# Changes to a minibinder for nascent polypeptide-associated complex protein

Target, nascent polypeptide-associated complex protein: MIPGRMNSREMRRLMAQMGIKSTEMDDVTKVIFKGKTKDYVIDNAQVTMIEAQGVKTFQVVGTMREVPKEPEEKKEESFPEDDIKLVMEQASVSREKAIEALKASGGEPAQAIMNLMQK

Starting minibinder: SREADEEEAMRMARELVEEYRRTGDGTPREAAREFKERLKERFPDASPAFLINQVVALIQLLMQ

The site on the target comprised a methionine-rich helical stretch (Met11 to Met18), loop residues near the N terminus and at Ile20 and Gln53, and strand residues between Thr48 and Gln59. Nothing was measured in the laboratory: all structures and outcomes were computed. The starting design, which served as the first lead, could not be placed reliably on the target.

## 1. I59W and L62M

The first mutant combined I59W and L62M in helix 3, which together were predicted to hurt binding. Neither it nor the current lead had a dependable binding mode, so contacts could not explain the decline. Both changes were dropped.

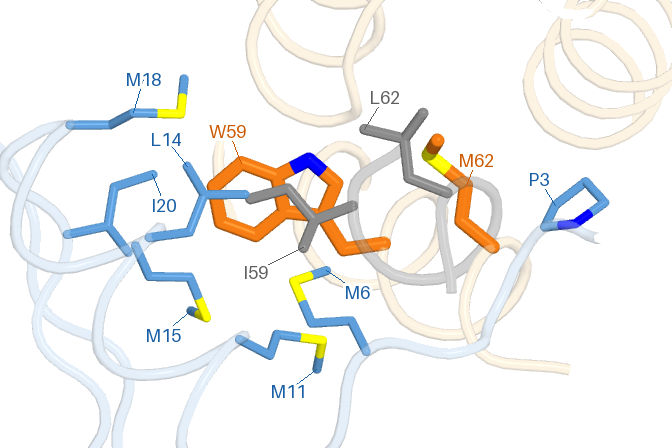
I59W and L62M near target Met6, Met11, Leu14 and Met15, with old side chains gray, new ones orange and target residues blue. These views use one predicted model apiece and draw its polar contacts as dashes; the text goes by what most predictions agree on, which may be fewer bonds.

## 2. N53Y and M63A

With N53Y and M63A, the binder was expected to bind about as before. Adding an aromatic ring and shortening a side chain in helix 3 left its placement uncertain, and neither change was kept.

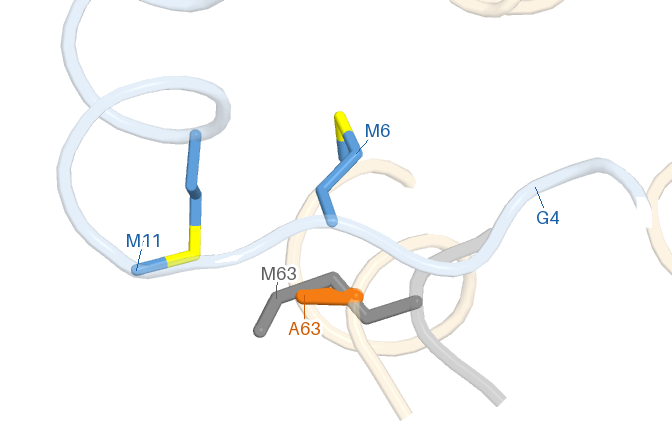
M63A with target Gly4, Met6 and Met11.

## 3. R29L and L62M

The R29L, L62M mutant was predicted to be better able to bind. A defined complex emerged, in which binder Leu29 in helix 2 lay against target Leu14, Gln17 and Met18. Binder Met62 touched target Met6 and shared a backbone hydrogen bond with it. Leucine plausibly suited this largely nonpolar surface better than charged arginine, although neither change was tested alone. This mutant became the current lead.

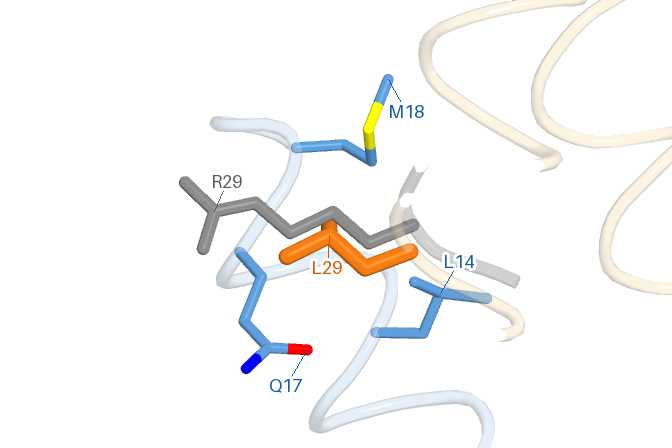
R29L with target Leu14, Gln17 and Met18.

## 4. A49G

Relative to the current lead, A49G gave an equivalent binder in the prediction. Binder Ala49 in helix 3 had only grazed target Thr57, and glycine made no lasting contact, so the methyl group appeared dispensable. Alanine was retained.

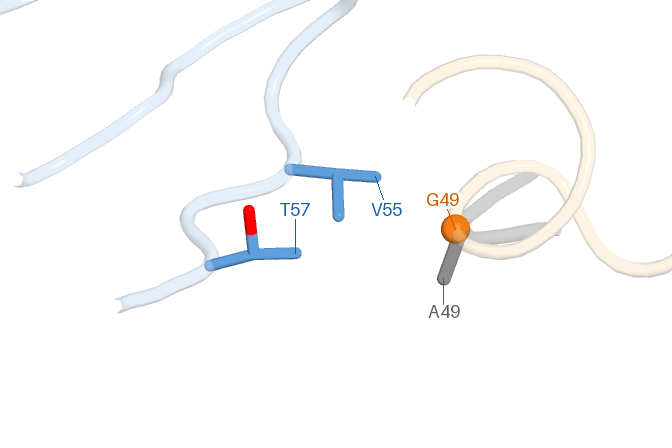
A49G with target Val55 and Thr57.

## 5. R33P

The next change, R33P, was predicted to hurt binding severely. Binder Arg33 had rested against target Met18, whereas the mutant could no longer be positioned reliably. Proline lacks the amide hydrogen needed within a helix and probably distorted helix 2. It was rejected.

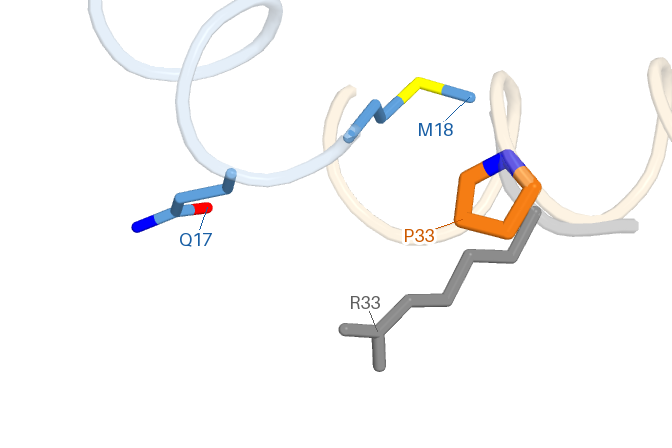
R33P with target Gln17 and Met18.

## 6. I52A and M63G

With I52A and M63G, the binder was expected to bind more readily. Binder Ile52 had contacted target Ala52 and Val55; the alanine met target Ile20 instead. Binder Met63 had touched target Met6 and Met11 and hydrogen-bonded to Arg5, while glycine formed a backbone hydrogen bond with Met6.

Elsewhere, binder Pro48 reached target Gln53, binder Asn53 hydrogen-bonded to target Thr57, and binder Val55 met target Met18. The smaller residues may have let helix 3 settle more closely, though their contributions were not separated. Both entered the current lead.

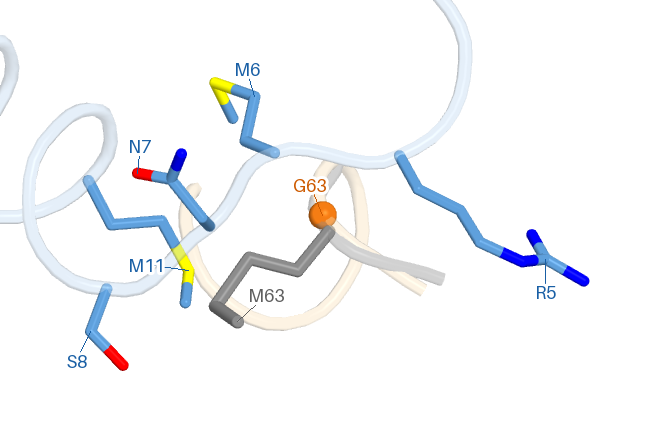
M63G with target Arg5, Met6 and Met11.

## 7. I59W

The I59W mutant was predicted to be far less able to bind. Binder Ile59 sat against target Met11, Leu14 and Met15, and tryptophan additionally reached Met6 and Met18. However, binder Tyr20, Leu29 and Val56 lost contact with target Ile2, Leu14 and Ile20, respectively. The bulky ring apparently displaced the surrounding interface, which may also bear on mutant 1. Isoleucine stayed.

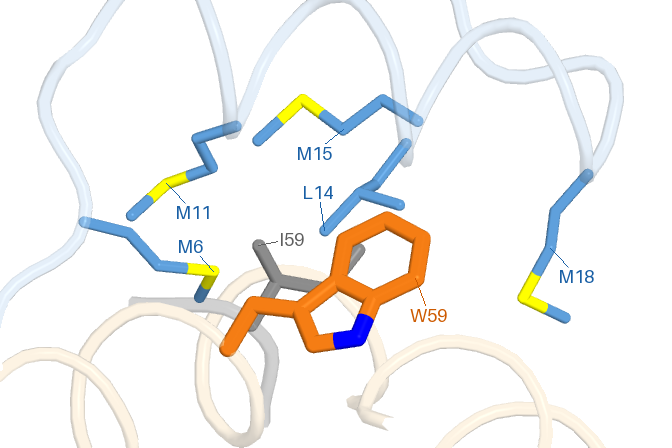
I59W with target Met6, Met11, Leu14, Met15 and Met18.

## 8. A32V and A52I

Compared with the current lead, A32V with A52I gave a poorer predicted binder. In helix 2, binder Val32 added target Leu14 to alanine's contact with Met18. Binder Ile52 touched target Ala52 in place of Ile20. Binder Tyr20, Lys36 and Pro48 separated from target Ile2, Met18 and Gln53, respectively. Either branched side chain could have crowded the interface, and neither was kept.

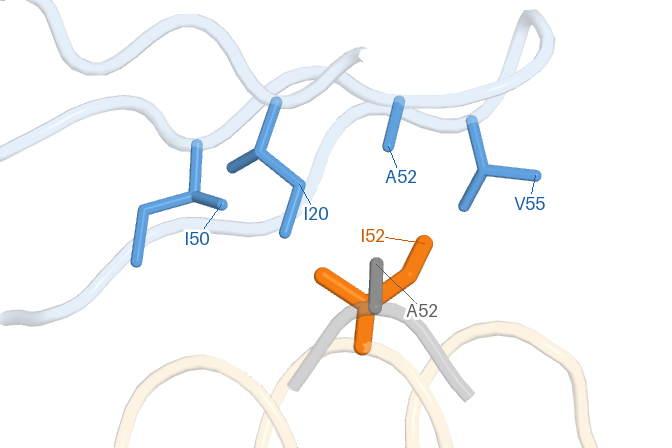
A52I with target Ile20, Ile50, Ala52 and Val55.

## 9. Y20F

Y20F, in helix 1, made little difference to predicted binding. Binder Tyr20 had leaned on target Ile2, while phenylalanine, lacking the hydroxyl, held no consistent contact. That interaction therefore seemed peripheral. The current lead was unchanged.

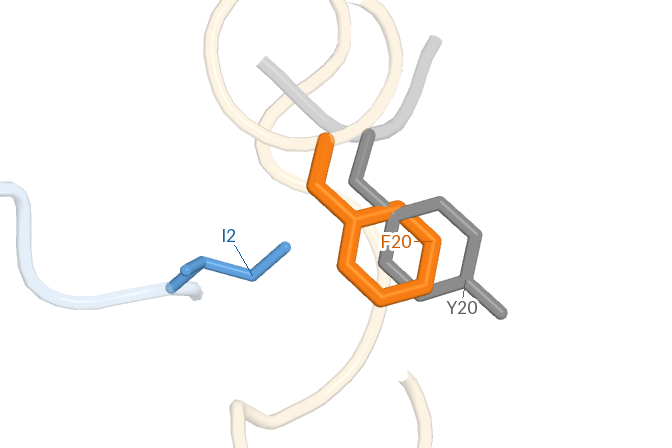
Y20F with target Ile2.

## 10. I59P

With I59P, the binder was expected to bind much less readily. Binder Ile59 had covered target Met11, Leu14 and Met15, and without it no reliable complex was modelled. Proline probably both stripped away nonpolar packing and disrupted helix 3. It was discarded.

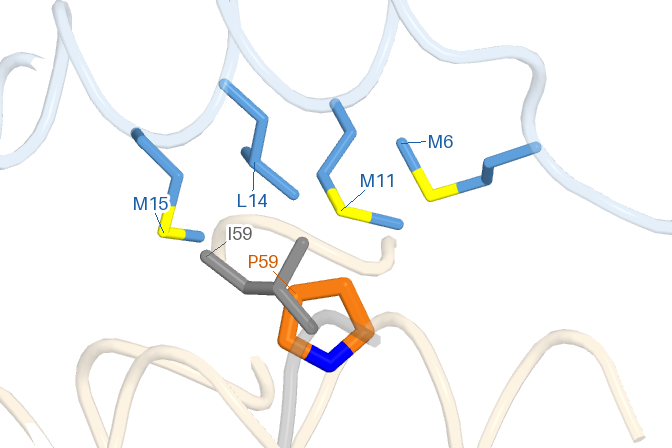
I59P with target Met6, Met11, Leu14 and Met15.

## 11. Q60R

The Q60R mutant was predicted to be better able to bind. Binder Gln60 in helix 3 had merely brushed target Met11 and Gln59, whereas arginine hydrogen-bonded to that glutamine. Its greater length and donor-rich tip likely suited this polar strand residue. The change joined the current lead.

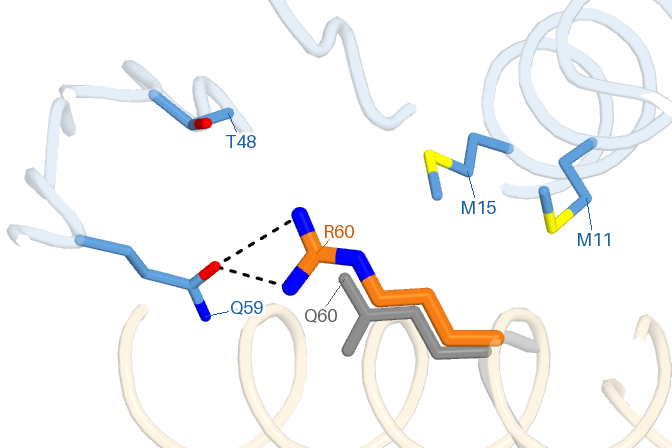
Q60R with target Met11, Met15, Thr48 and Gln59.

## 12. A52T and Q54A

Relative to the current lead, A52T with Q54A made a poorer binder in the model. Binder Thr52 kept alanine's contact with target Ile20 and added target Ala52. Binder position 54 did not engage the target in either form. The contacts that binder Pro48, Asn53 and Val55 had gained in mutant 6 disappeared. This was consistent with limited room at position 52, although Q54A could have contributed. Both changes were dropped.

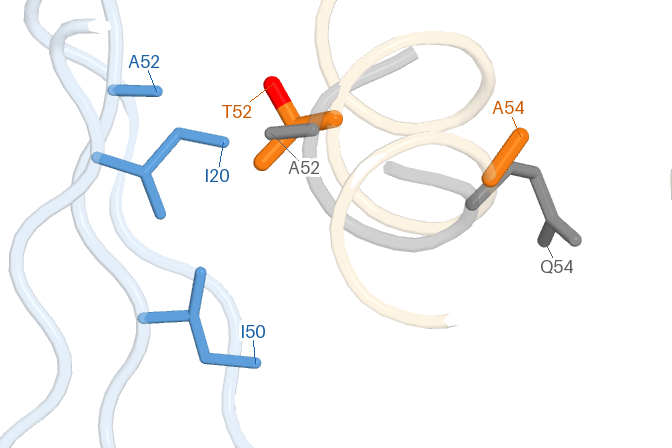
A52T with target Ile20, Ile50 and Ala52.

## 13. R60P

R60P was predicted to hurt binding greatly. It removed the binder arginine that hydrogen-bonded to target Gln59, and the binding mode became uncertain. Because earlier leads had formed a complex with glutamine here, distortion of helix 3 was the likelier cause. Arginine stayed.

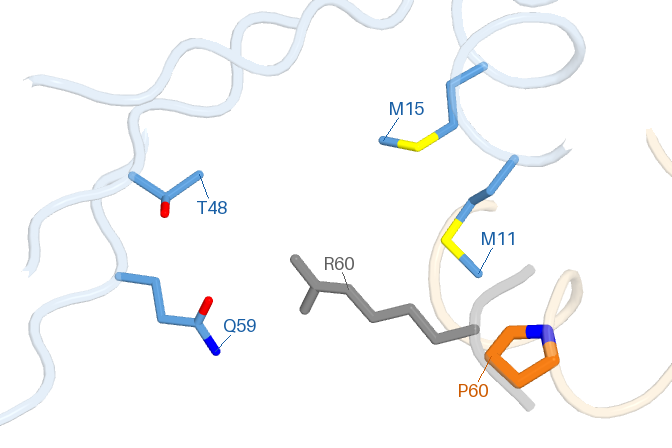
R60P with target Met11, Met15, Thr48 and Gln59.

## 14. M62E and Q64Y

With M62E and Q64Y, the binder was expected to bind far less readily. Binder Met62, which by now lay against target Ile2, gave way to a glutamate with only a backbone hydrogen bond to target Gly4. The binder's terminal Gln64 had skimmed target Gly4 and Arg5, and tyrosine found no stable partner. Replacing nonpolar packing with a charge was a plausible cause, but was not isolated. Neither change was kept.

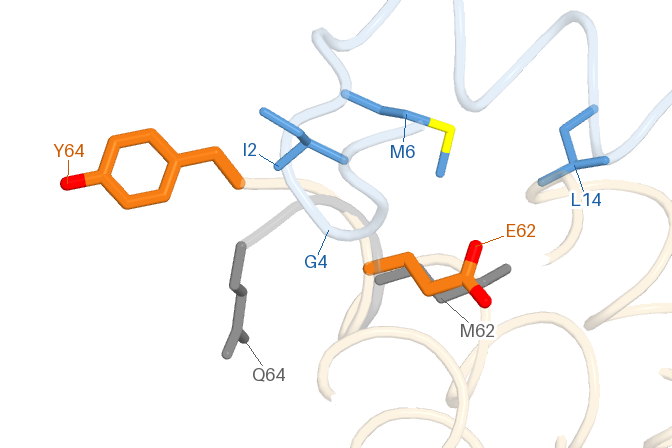
M62E and Q64Y with target Ile2, Gly4, Met6 and Leu14.

## 15. P48D

The P48D mutant was predicted to be about as able to bind as the current lead. At the start of binder helix 3, both proline and aspartate touched target Gln53. The position evidently tolerated a charge without profiting from it, and proline was retained.

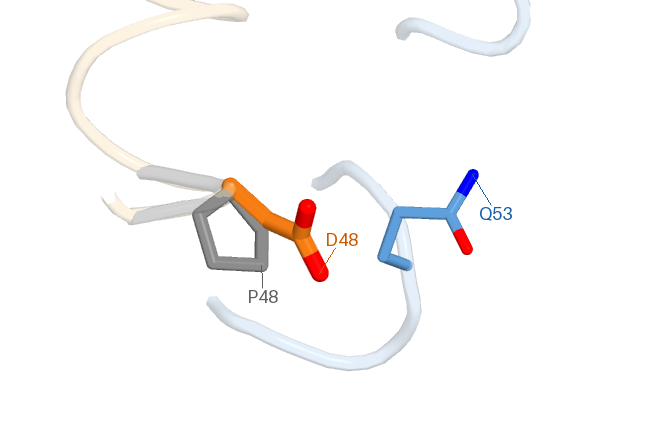
P48D with target Gln53.

## 16. L29I

Against the current lead, L29I yielded an equivalent predicted binder. Isoleucine preserved leucine's contacts with target Leu14, Gln17 and Met18, and binder Pro28 also reached Leu14. The surface seemed to accept either aliphatic shape. Leucine stayed.

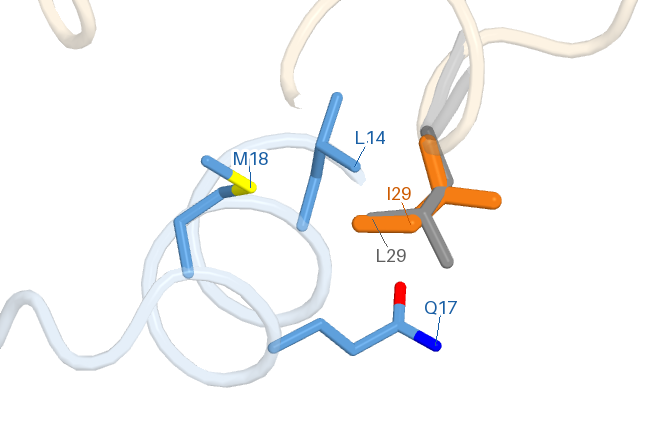
L29I with target Leu14, Gln17 and Met18.

## 17. G63V

G63V was predicted to hurt binding. Valine touched target Met6 and Met11, but the backbone hydrogen bond between binder Gly63 and target Met6 was lost. A branched side chain probably held the two backbones apart, so glycine was kept.

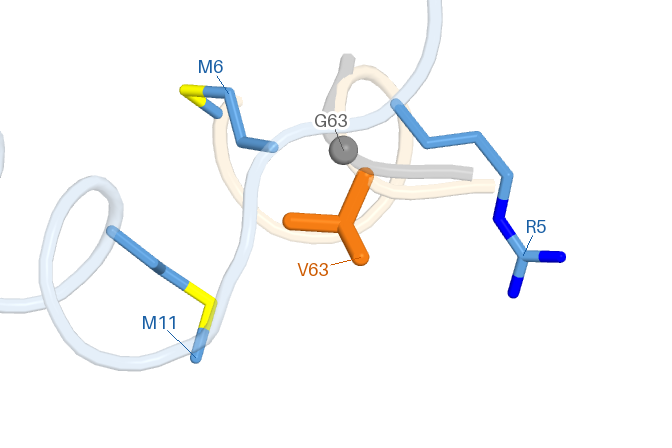
G63V with target Arg5, Met6 and Met11.

## 18. P48I

With P48I, the binder was expected to bind more readily. Binder Pro48 had touched only target Gln53, whereas isoleucine also covered target Ala52 and Val55. A larger nonpolar side chain apparently reached strand surface that neither proline nor aspartate had used. This mutant became the current lead.

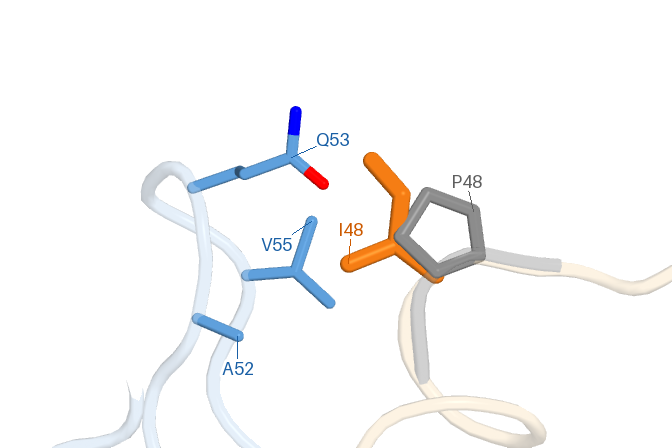
P48I with target Ala52, Gln53 and Val55.

## 19. I59F

The I59F mutant was predicted to be less able to bind. Phenylalanine kept isoleucine's contacts with target Met11, Leu14 and Met15 and added Met18. Binder Leu29 and Val56, however, parted from target Leu14 and Ile20, and binder Gly63 lost its hydrogen bond to target Met6. Like tryptophan, though at smaller cost, the ring seemed too bulky. It was rejected.

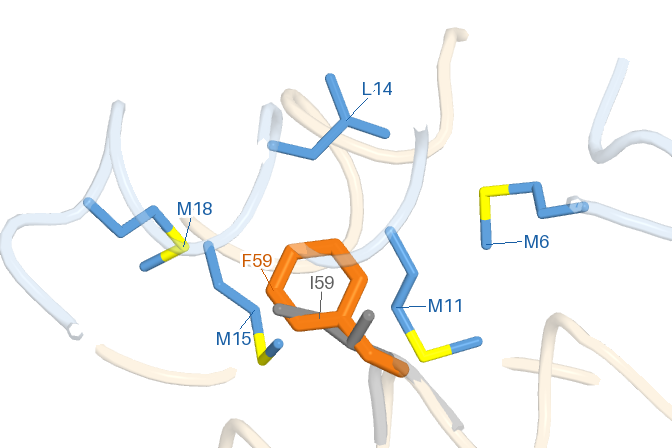
I59F with target Met6, Met11, Leu14, Met15 and Met18.

## The resulting design

The best design was mutant 18, carrying R29L, P48I, I52A, Q60R, L62M and M63G. It was predicted to bind far better than the starting design, with a confidently modelled interface.

Final minibinder: SREADEEEAMRMARELVEEYRRTGDGTPLEAAREFKERLKERFPDASIAFLANQVVALIRLMGQ

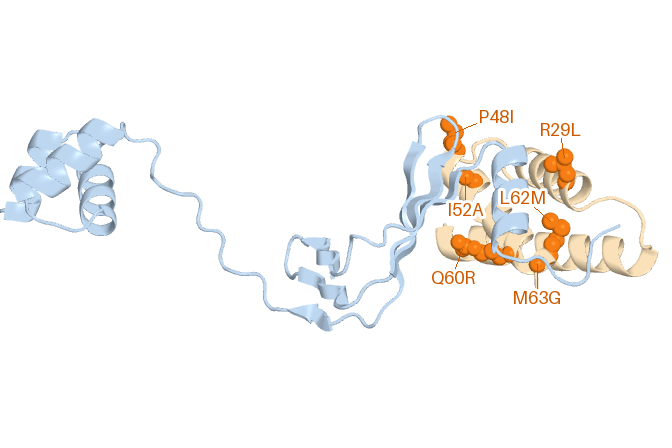
The whole final complex, with the target pale blue, the binder pale orange and side chains that differ from the start as orange spheres.

## What the predictions favored

The predictions favored aliphatic packing against the target's methionine-rich helix. Binder position 59 did best with isoleucine facing target Met11, Leu14 and Met15, while position 29 accepted leucine or isoleucine beside target Leu14 and Met18. Binder Ala32, Arg33, Lys36, Val55 and Val56 completed the cover over target Met15, Met18 and Ile20. Toward the target's strands, binder position 48 favored isoleucine and position 60 a hydrogen-bonding arginine.

Small residues were preferred where the chains came close: glycine at binder position 63, permitting a backbone hydrogen bond to target Met6, and probably alanine at 52. Binder Gly26, Pro28 and Met62 held the target's N-terminal loop. The features to avoid were proline at binder positions 33, 59 and 60, aromatic rings at 59, valine at 63 and, on evidence from paired changes only, larger residues at 32 or 52 and glutamate at 62 with tyrosine at 64. Added local contact did not improve predicted binding when it cost contacts elsewhere.